Q: What surface does this antibody Fv cover? Its target is a restriction system protein with an Mrr-like N-terminal domain, from Rhodobacterales, and the sequence may be just one domain.

Target: MIYREDQIRIEALIELSNSKSGTLTTTQLIELLEDRLAPNGKDAKIVDGRSDTYFSQKVRNLVSHRDQGLGLANQGLAIYNSEDESWTITEKGRNSIST

Starting antibody: VH: QVQLQQSGPGLVKPSGTLSLTCAVSGASIFDSDDLSWVRQSPGRGLEWIGGIYDLEVTVYSPSLKSRVTMSVDQPKNQFSLHLTSVTAADTAVYYCARGSVLGDYWGQGTLVTVSS VL: DIQLTQSPSSLSVSVGDRVTITCRASQAITYYFAWYQQKPGKAPKLLLYAVSILASGVPSRFSGSGSGTDFTLTISSLQPEDFATYYCQHSDDEIFFGGGTKVEIK

The predicted pose of the binder on its target:
């Protein structure tokens, strides 16, 4: 299955909500998502000239797309800290996906 | 700031090929957005035609798969739709779309009429 | 293939009414589920995604719920700008739309 960015955004928000601190670095988020979603096919391939897979690159793209459209920051669902390279879920983000 | 501008003929003869192009401004299509085409007709409602993921993985609606192709022109920051062997049933408003959910950004819509 | 059946196909309602639109999937689907609003001559506009998350700028009178096969869009107090056609959508490897529900002034 190829994961689209919109799907990965939802899954990232779920991981942030499930974390005890509500904060995950991008690297921690990638690891958790790869463990749970088990990407395969093209998503598991290394991007030419890089260390990321196509899947992990799409997780990193959540950062560059955070402030427009349905980006997590633009929606007020999570805040990115560039010094720590981490995401922190907001109260709005937790409430959006509560069970 | 991101805008999608559609171009292409609004009239196509039966058995011909429908060809549309969507030009993206305000962002690069290299930013790994999903690109898609959707159409809408009075009798059929909204219908997803297909999408391009990661600029090279195409997925087409099964009902159209034998007649549809999509492509990306990275230097022009454009993507295109081709639908072959058209009939009156293909008369619809065609939309291009870009974004992390289908419909973050939409083109203006192009009415394509299939008529002799 | 997944079929999405919306009901009702149309509603006649008044400003201030509570509006409920349902979407039923032919088999259990995931939470990659969205609602769109469309006005005549315009492209569809995303209202909700992931079942219940409001898109940017969408008023809080819109809400979504559901799981499995049954999903609901609710407008708590209809406003004049809410007269439109509403579509449900499920996305997976493919994208499926419901047939639409037209909300009209009574």
């Amino acid at each position: 299955m190829i994961y689209r960015e919109d799907q990965i955004r939802i899954e990232a928000l779920i991981e942030l909500s499930n974390s005890k601190s509500g904060t995950l670095t991008t690297t921690q988020l990638i690891e958790l998502l790869e463990d749970r979603l088990a990407p395969n096919g093209k998503d598991a391939k290394i991007v030419d000239g890089r260390s990321d897979t196509y899947f992990s690159q799409k997780v990193r793209n959540l950062v560059s797309h955070r402030d427009q459209g349905l980006g997590l920051a633009n929606q007020g669902l999570a805040i990115y800290n560039s010094e720590d390279e981490s995401w922190t879920i907001t109260e709005k983000g937790r409430n959006s996906i509560s069970t | 700031q991101v805008q999608l501008q559609q171009s292409g003929p609004g009239l196509v003869k039966p058995s011909g090929t429908l060809s549309l192009t969507c030009a993206v401004s305000g962002a690069s299509i290299f930013d790994s957005d999903d690109l898609s085409w959707v159409r809408q007709s009075p009798g059929r409602g909204l219908e997803w035609i297909g999408g391009i993921y990661d600029l090279e993985v195409t997925v087409y609606s099964p009902s159209l798969k034998s007649r549809v192709t999509m492509s990306v022109d990275q230097p022009k920051n454009q993507f295109s739709l081709h639908l072959t062997s058209v009939t009156a049933a293909d008369t619809a408003v065609y939309y291009c779309a870009r974004g992390s959910v289908l419909g973050d950004y939409w083109g203006q819509g192009t009415l394509v009429t299939v008529s002799s | 293939d997944i079929q999405l059946t919306q009901s009702p196909s149309s509603l006649s309602v008044s400003v201030g009414d509570r509006v409920t639109i349902t979407c039923r999937a032919s088999q259990a689907i995931t939470y990659y589920f969205a609602w769109y609003q469309q006005k005549p001559g315009k492209a569809p506009k995303l209202l909700l995604y992931a079942v219940s998350i409001l898109a940017s700028g969408v008023p809080s009178r819109f809400s979504g719920s559901g799981s499995g096969t049954d999903f609901t869009l609710t407008i708590s107090s209809l406003q004049p700008e809410d007269f439109a056609t509403y579509y449900c959508q499920h996305s997976d490897d493919e994208i499926f739309f419901g047939g639409g529900t037209k909300v009209e002034i009574k």

A: The light chain lies over a helix bearing Q7, I10, E11 and I14, and reaches L70, Q75 and S96. The heavy chain faces charged residues, including E5, D6, K42 and K58, and both chains meet R4. All structures and outcomes here are computed, with no experimental backing. Antibody positions are marked heavy or light and numbered sequentially along each chain; unmarked residues are the target's.

Q: The first design changes light Y to N at position 32 and light Y to Q at position 49. Light Y32 rests on Q7, I10 and E11 and hydrogen-bonds to E11, while light Y49 covers L70 and hydrogen-bonds to Q75. Can the pair be regarded as beneficial?

A: No, it is predicted to be severely detrimental. No reliable bound arrangement emerges, so there are no new contacts to describe. The smaller amides probably cannot replace the rings' packing, though neither change can be blamed alone.

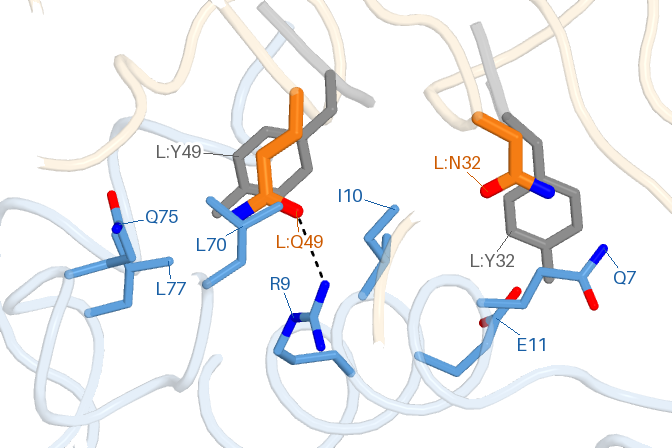
Light Y to N at position 32 and Y to Q at position 49 are shown near I10, E11, L70 and Q75, with old side chains gray, new ones orange and target residues blue. These views use one predicted model apiece and draw its polar contacts as dashes; the text goes by what most predictions agree on, which may be fewer bonds.

Q: Heavy D34 lies against R4, near the like charge of D6. Heavy D54 forms a salt bridge with K58, near the acidic D43. Any binding penalty from heavy D to W at position 34 with heavy D to Q at position 54?

A: Yes, a large predicted penalty. Heavy W34 meets I2 and R4, and heavy Q54 hydrogen-bonds to Q57, but the antibody shifts, taking heavy Y53 off R4 and heavy D104 off L70. The added bulk, the lost salt bridge or both could be responsible.

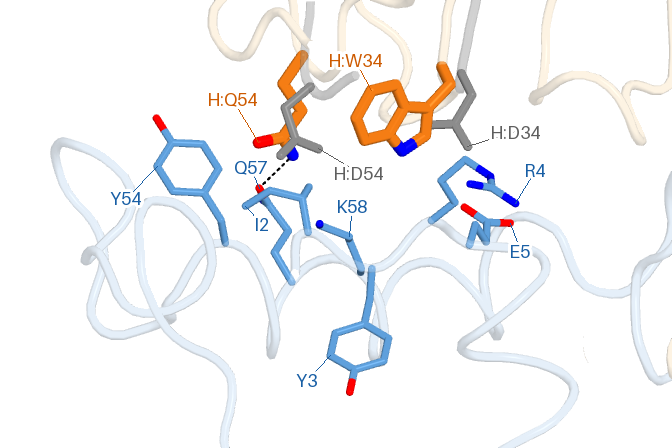
Heavy D to W at position 34 and D to Q at position 54 appear with I2, R4, Q57 and K58.

Q: Light S56 only grazes Q75. Is light S to F at position 56 a help, a hindrance or neither?

A: Neither, really, in the prediction. The backbones of light F56 and light L54 hydrogen-bond to Q75, while heavy V57 gains I2 and light Y49 gains I10. The ring itself seems to find nothing useful to cover.

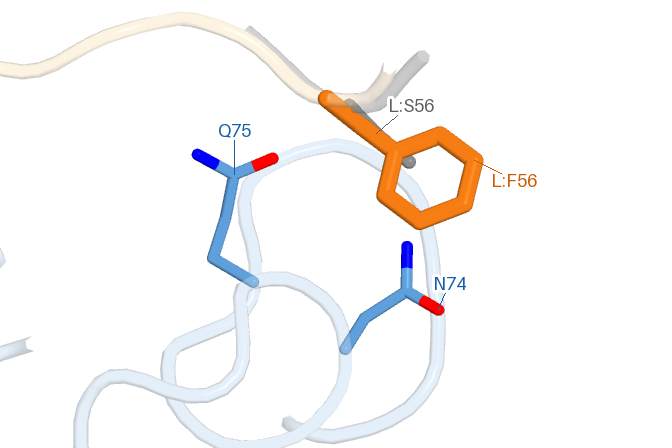
Light S to F at position 56 is shown beside N74 and Q75.

Q: Light Y31 spans I10, E11 and I14, with a hydrogen bond to E11. Does light Y to G at position 31 benefit engagement?

A: No, modelled binding is far worse. Light G31 hardly reaches I10, and the antibody moves. Glycine has no side chain, so the likely cost is the lost cover over this partly hydrophobic helix face.

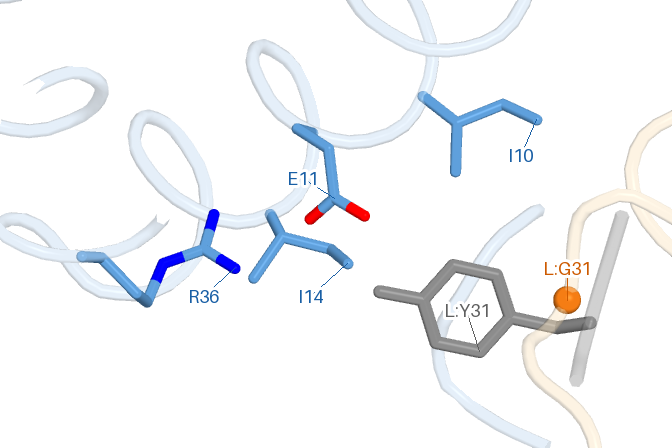
Light Y to G at position 31 is drawn with I10, E11 and I14.

Q: Heavy V57 leans on K42. Any penalty from heavy V to L at position 57?

A: None is predicted, and no bonus either. The leucine rests on I2 instead, apparently an even trade.

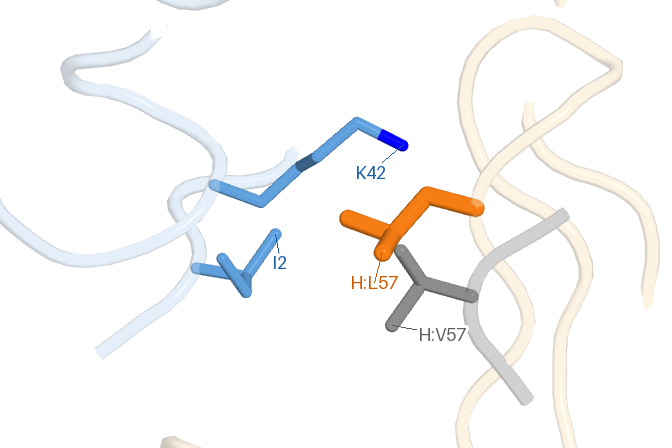
Heavy V to L at position 57 appears with I2 and K42.

Q: Heavy D104 touches L70. What is your verdict on heavy D to A at position 104?

A: Neither a help nor a hindrance, as computed. Alanine makes no lasting contact, which suggests that an acid against a leucine contributes little. The starting antibody remains the parent sequence, the best so far and the base for each new design.

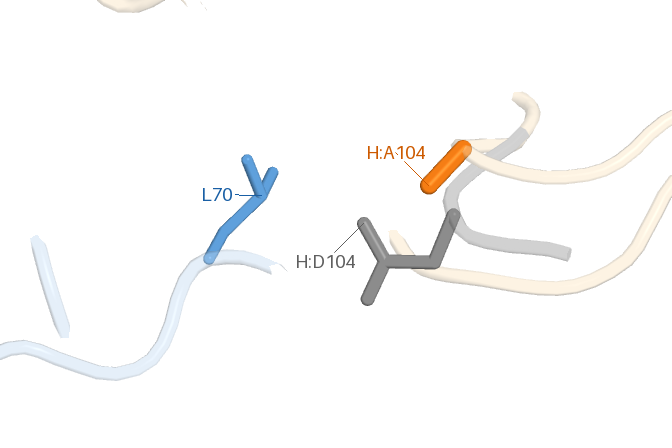
Heavy D to A at position 104 is shown near L70.

Q: Heavy E56 lies along K42 and forms a salt bridge with it, while heavy Y105 skims Q68 and G69. Can heavy E to D at position 56 with heavy Y to D at position 105 be considered beneficial?

A: Yes, predicted binding improves, and both changes enter the parent sequence. Heavy D56 keeps the salt bridge, heavy D105 has no stable contact, and heavy D33 is no longer close to E5. A shorter, less flexible bridge or reduced repulsion might help, but the credit cannot be divided between the changes.

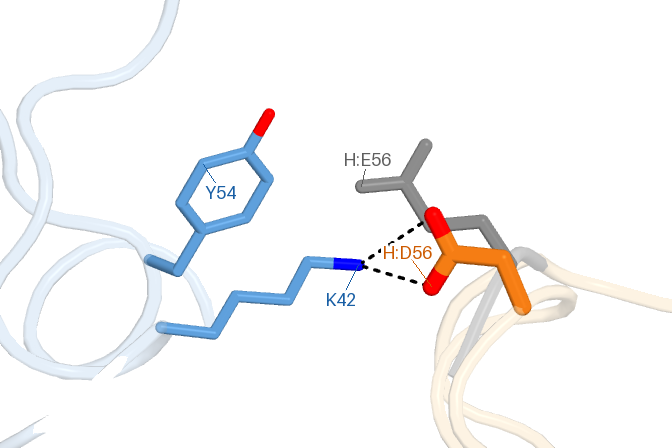
Heavy E to D at position 56 is drawn with K42 and Y54.

Q: In this parent sequence, heavy V101 just brushes L70. Is there a penalty for heavy V to P at position 101?

A: No penalty is expected, nor any bonus. Proline settles against D6, and heavy S100 hydrogen-bonds to the D6 backbone. The loop seems to tolerate the stiffer residue without profiting, so valine stays.

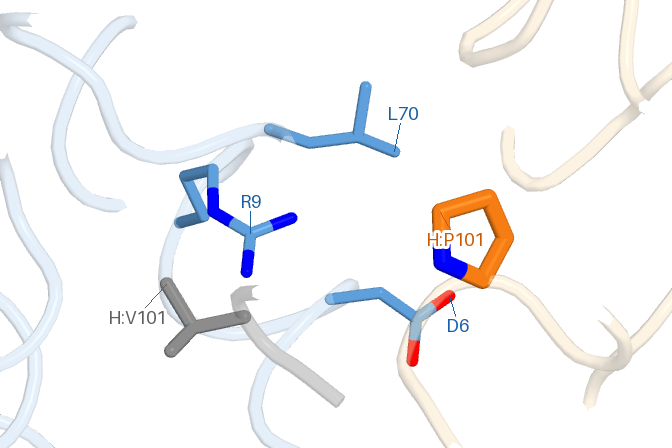
Heavy V to P at position 101 appears near D6, R9 and L70, with the old antibody laid onto the new pose.

Q: Light Y32 now covers Q7 and I10 and hydrogen-bonds to E11. Does light Y to L at position 32 help or hinder?

A: Neither, by prediction, and it is not kept. Leucine retains only Q7, and light Y31 leaves I14, but heavy D54 gains I2 and light Y49 settles against Q75. The ring thus seems replaceable here. The earlier loss of a bound arrangement may owe more to light Q49, to asparagine's small polar side chain, or to removing both rings together.

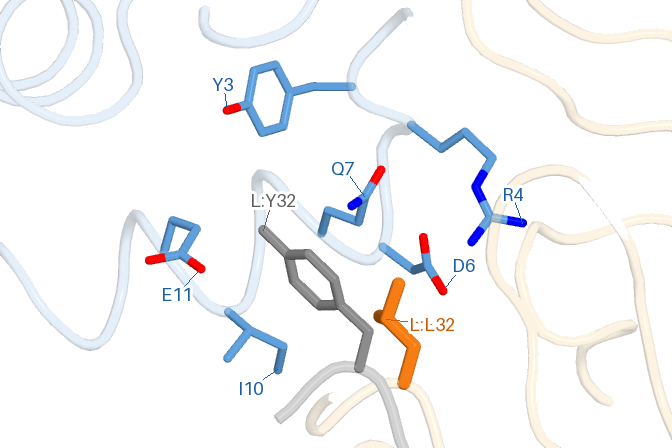
Light Y to L at position 32 is shown with Q7, I10 and E11.

Q: Heavy S32 hydrogen-bonds to E5. Is heavy S to Y at position 32 beneficial?

A: No, it is computed to be inconsequential. Tyrosine lies across Q57, K58 and N61, and that packing may merely offset the lost hydrogen bond.

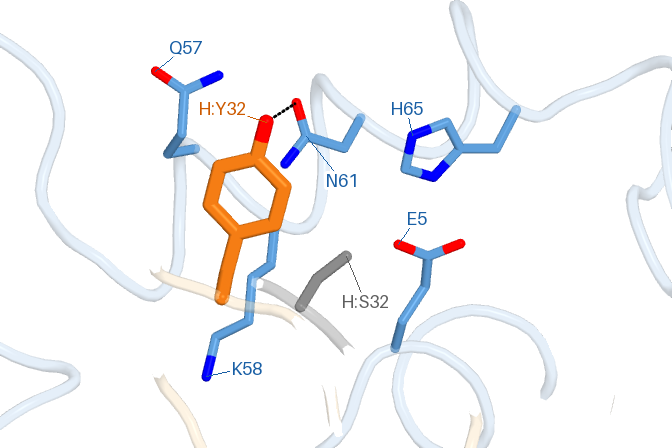
Heavy S to Y at position 32 is drawn among E5, Q57, K58 and N61.

Q: Heavy Y53 sits against R4. Any cost to heavy Y to F at position 53?

A: None in the model, and no gain, so the parent sequence stands. Phenylalanine also sits against R4, suggesting that the hydroxyl is dispensable.

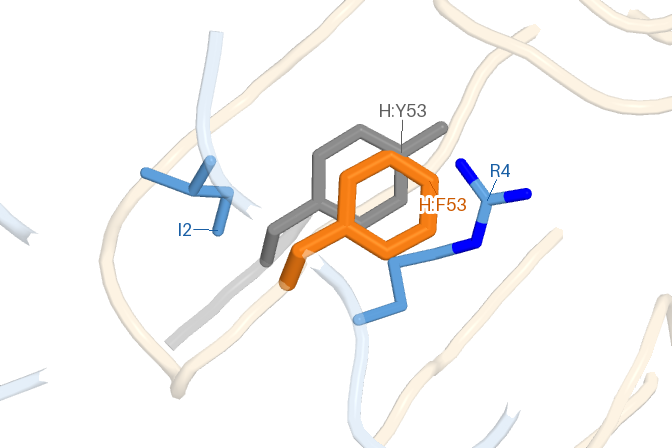
Heavy Y to F at position 53 appears beside I2 and R4.

Q: Heavy D34 still touches R4, close to D6. Could you give me your verdict on heavy D to S at position 34?

A: A help, according to the prediction, and it joins the parent sequence. Serine scarcely reaches R4, but plausibly relieves repulsion from D6 without tryptophan's bulk. The picture elsewhere is mixed: heavy D54 gains I2, yet heavy D33 approaches the acids E5 and D6, and light Y31 loses its packing and hydrogen bond with E11.

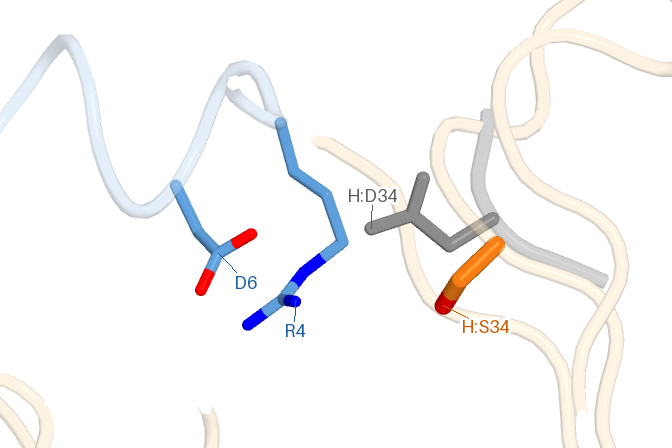
Heavy D to S at position 34 is shown with R4 and D6.

Q: Heavy D56 has its salt bridge with K42. Can heavy D to Y at position 56 be regarded as beneficial?

A: No, it is predicted to be detrimental. The ring lies against K42 and Y54, and the antibody shifts. Light Y31 regains E11 and light L46 meets L70, but heavy Y53 and heavy D54 leave I2, and the latter loses its backbone hydrogen bond to K42. The lysine seems to prefer an acidic partner, which either glutamate or aspartate supplies.

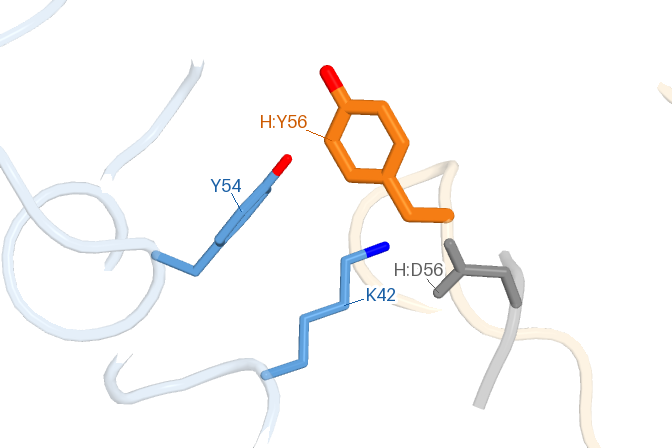
Heavy D to Y at position 56 is drawn beside K42 and Y54.

Q: Light S56 now hydrogen-bonds to Q75. Any binding penalty from light S to N at position 56?

A: None; it is a predicted bonus, carried into the parent sequence. Asparagine keeps a hydrogen bond to Q75. Across the interface, heavy F30 gains H65, heavy S32 bonds to E5 and touches K58, and heavy D33 moves clear of E5 and D6, though heavy Y53 leaves I2. The amide may seat the antibody better than serine or phenylalanine does, but the local contact alone does not explain the gain.

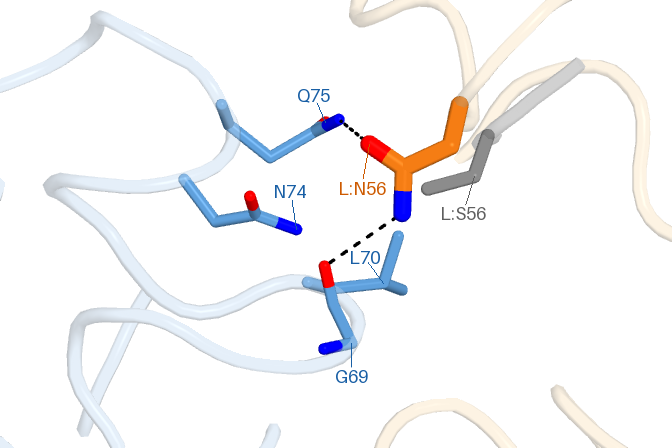
Light S to N at position 56 appears with L70, N74 and Q75.

Q: Light I53 rests on L77 and S96, and light L54 grazes Q75. Are light I to L at position 53 and light L to V at position 54 together a help, a hindrance or neither?

A: A hindrance to modelled binding. Their own contacts stay the same and offer no explanation. However, heavy F30 loses H65, heavy S32 loses E5 and K58, and heavy D33 nears E5 again, although heavy Y53 regains I2. Altered branching at either position might subtly affect how the heavy chain sits.

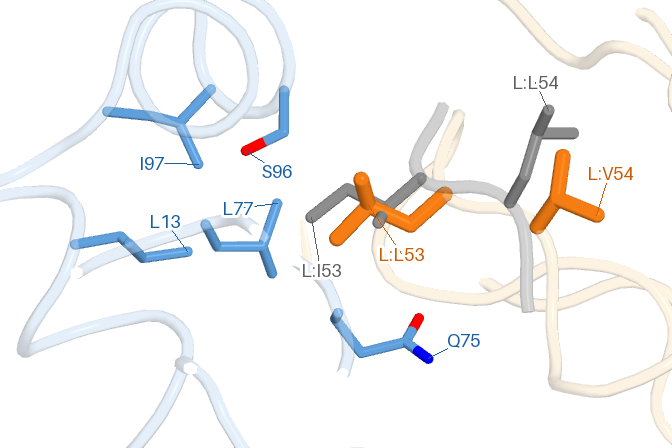
Light I to L at position 53 and L to V at position 54 are shown near Q75, L77 and S96.

Q: Heavy F30 lies against H65. Does heavy F to S at position 30 benefit engagement?

A: No, binding is expected to suffer. Serine makes no persistent contact, heavy S32 leaves K58, and heavy D54 loses its backbone hydrogen bond to K42. The ring probably steadies this edge of the interface.

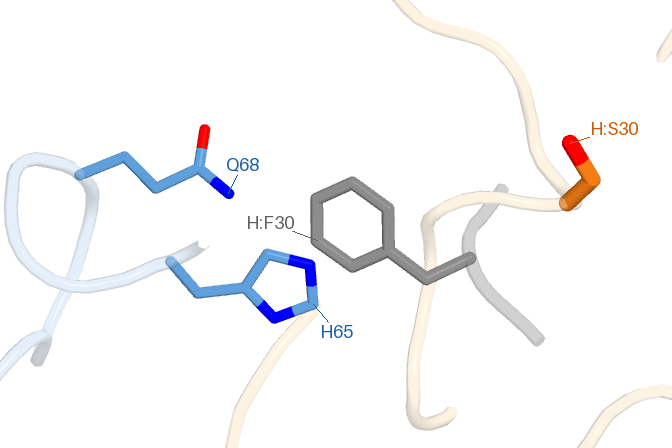
Heavy F to S at position 30 is drawn with H65 and Q68.

Q: Which design is best overall?

A: The one combining heavy D to S at position 34, heavy E to D at position 56, heavy Y to D at position 105 and light S to N at position 56. Its interface is confidently modelled, and its predicted binding is far better than the starting antibody's.

Final antibody: VH: QVQLQQSGPGLVKPSGTLSLTCAVSGASIFDSDSLSWVRQSPGRGLEWIGGIYDLDVTVYSPSLKSRVTMSVDQPKNQFSLHLTSVTAADTAVYYCARGSVLGDDWGQGTLVTVSS VL: DIQLTQSPSSLSVSVGDRVTITCRASQAITYYFAWYQQKPGKAPKLLLYAVSILANGVPSRFSGSGSGTDFTLTISSLQPEDFATYYCQHSDDEIFFGGGTKVEIK

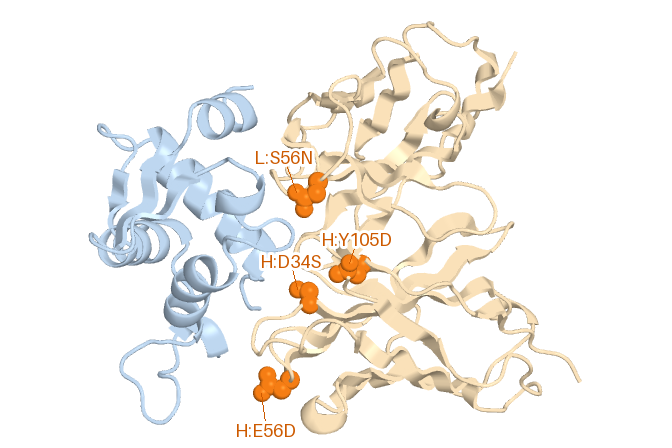
The whole final complex shows the target in pale blue and the antibody in pale orange, with side chains that differ from the start as orange spheres.

Q: So what does this target want from a binder?

A: On the light chain, the predictions favor a large side chain such as light Y31 over I10 and I14, with tyrosine or leucine at light position 32. The best design also keeps light Y49 on L70 and Q75 and light I53 on L77 and S96, though neither is tested alone, and offers Q75 the amide of light N56.

On the heavy chain, they favor a ring at position 30 against H65, a small neutral residue at position 34 near D6, and an acid at position 56 for K42. Either tyrosine or phenylalanine suits heavy position 53 against R4, and the salt bridge from heavy D54 to K58 is probably worth keeping.

They disfavor stripping the ring from light position 31 or heavy position 30, and trading the acid at heavy position 56 for a ring. The combinations to avoid are amides at light positions 32 and 49, heavy W34 with heavy Q54, and light L53 with light V54, conservative as that last pair looks.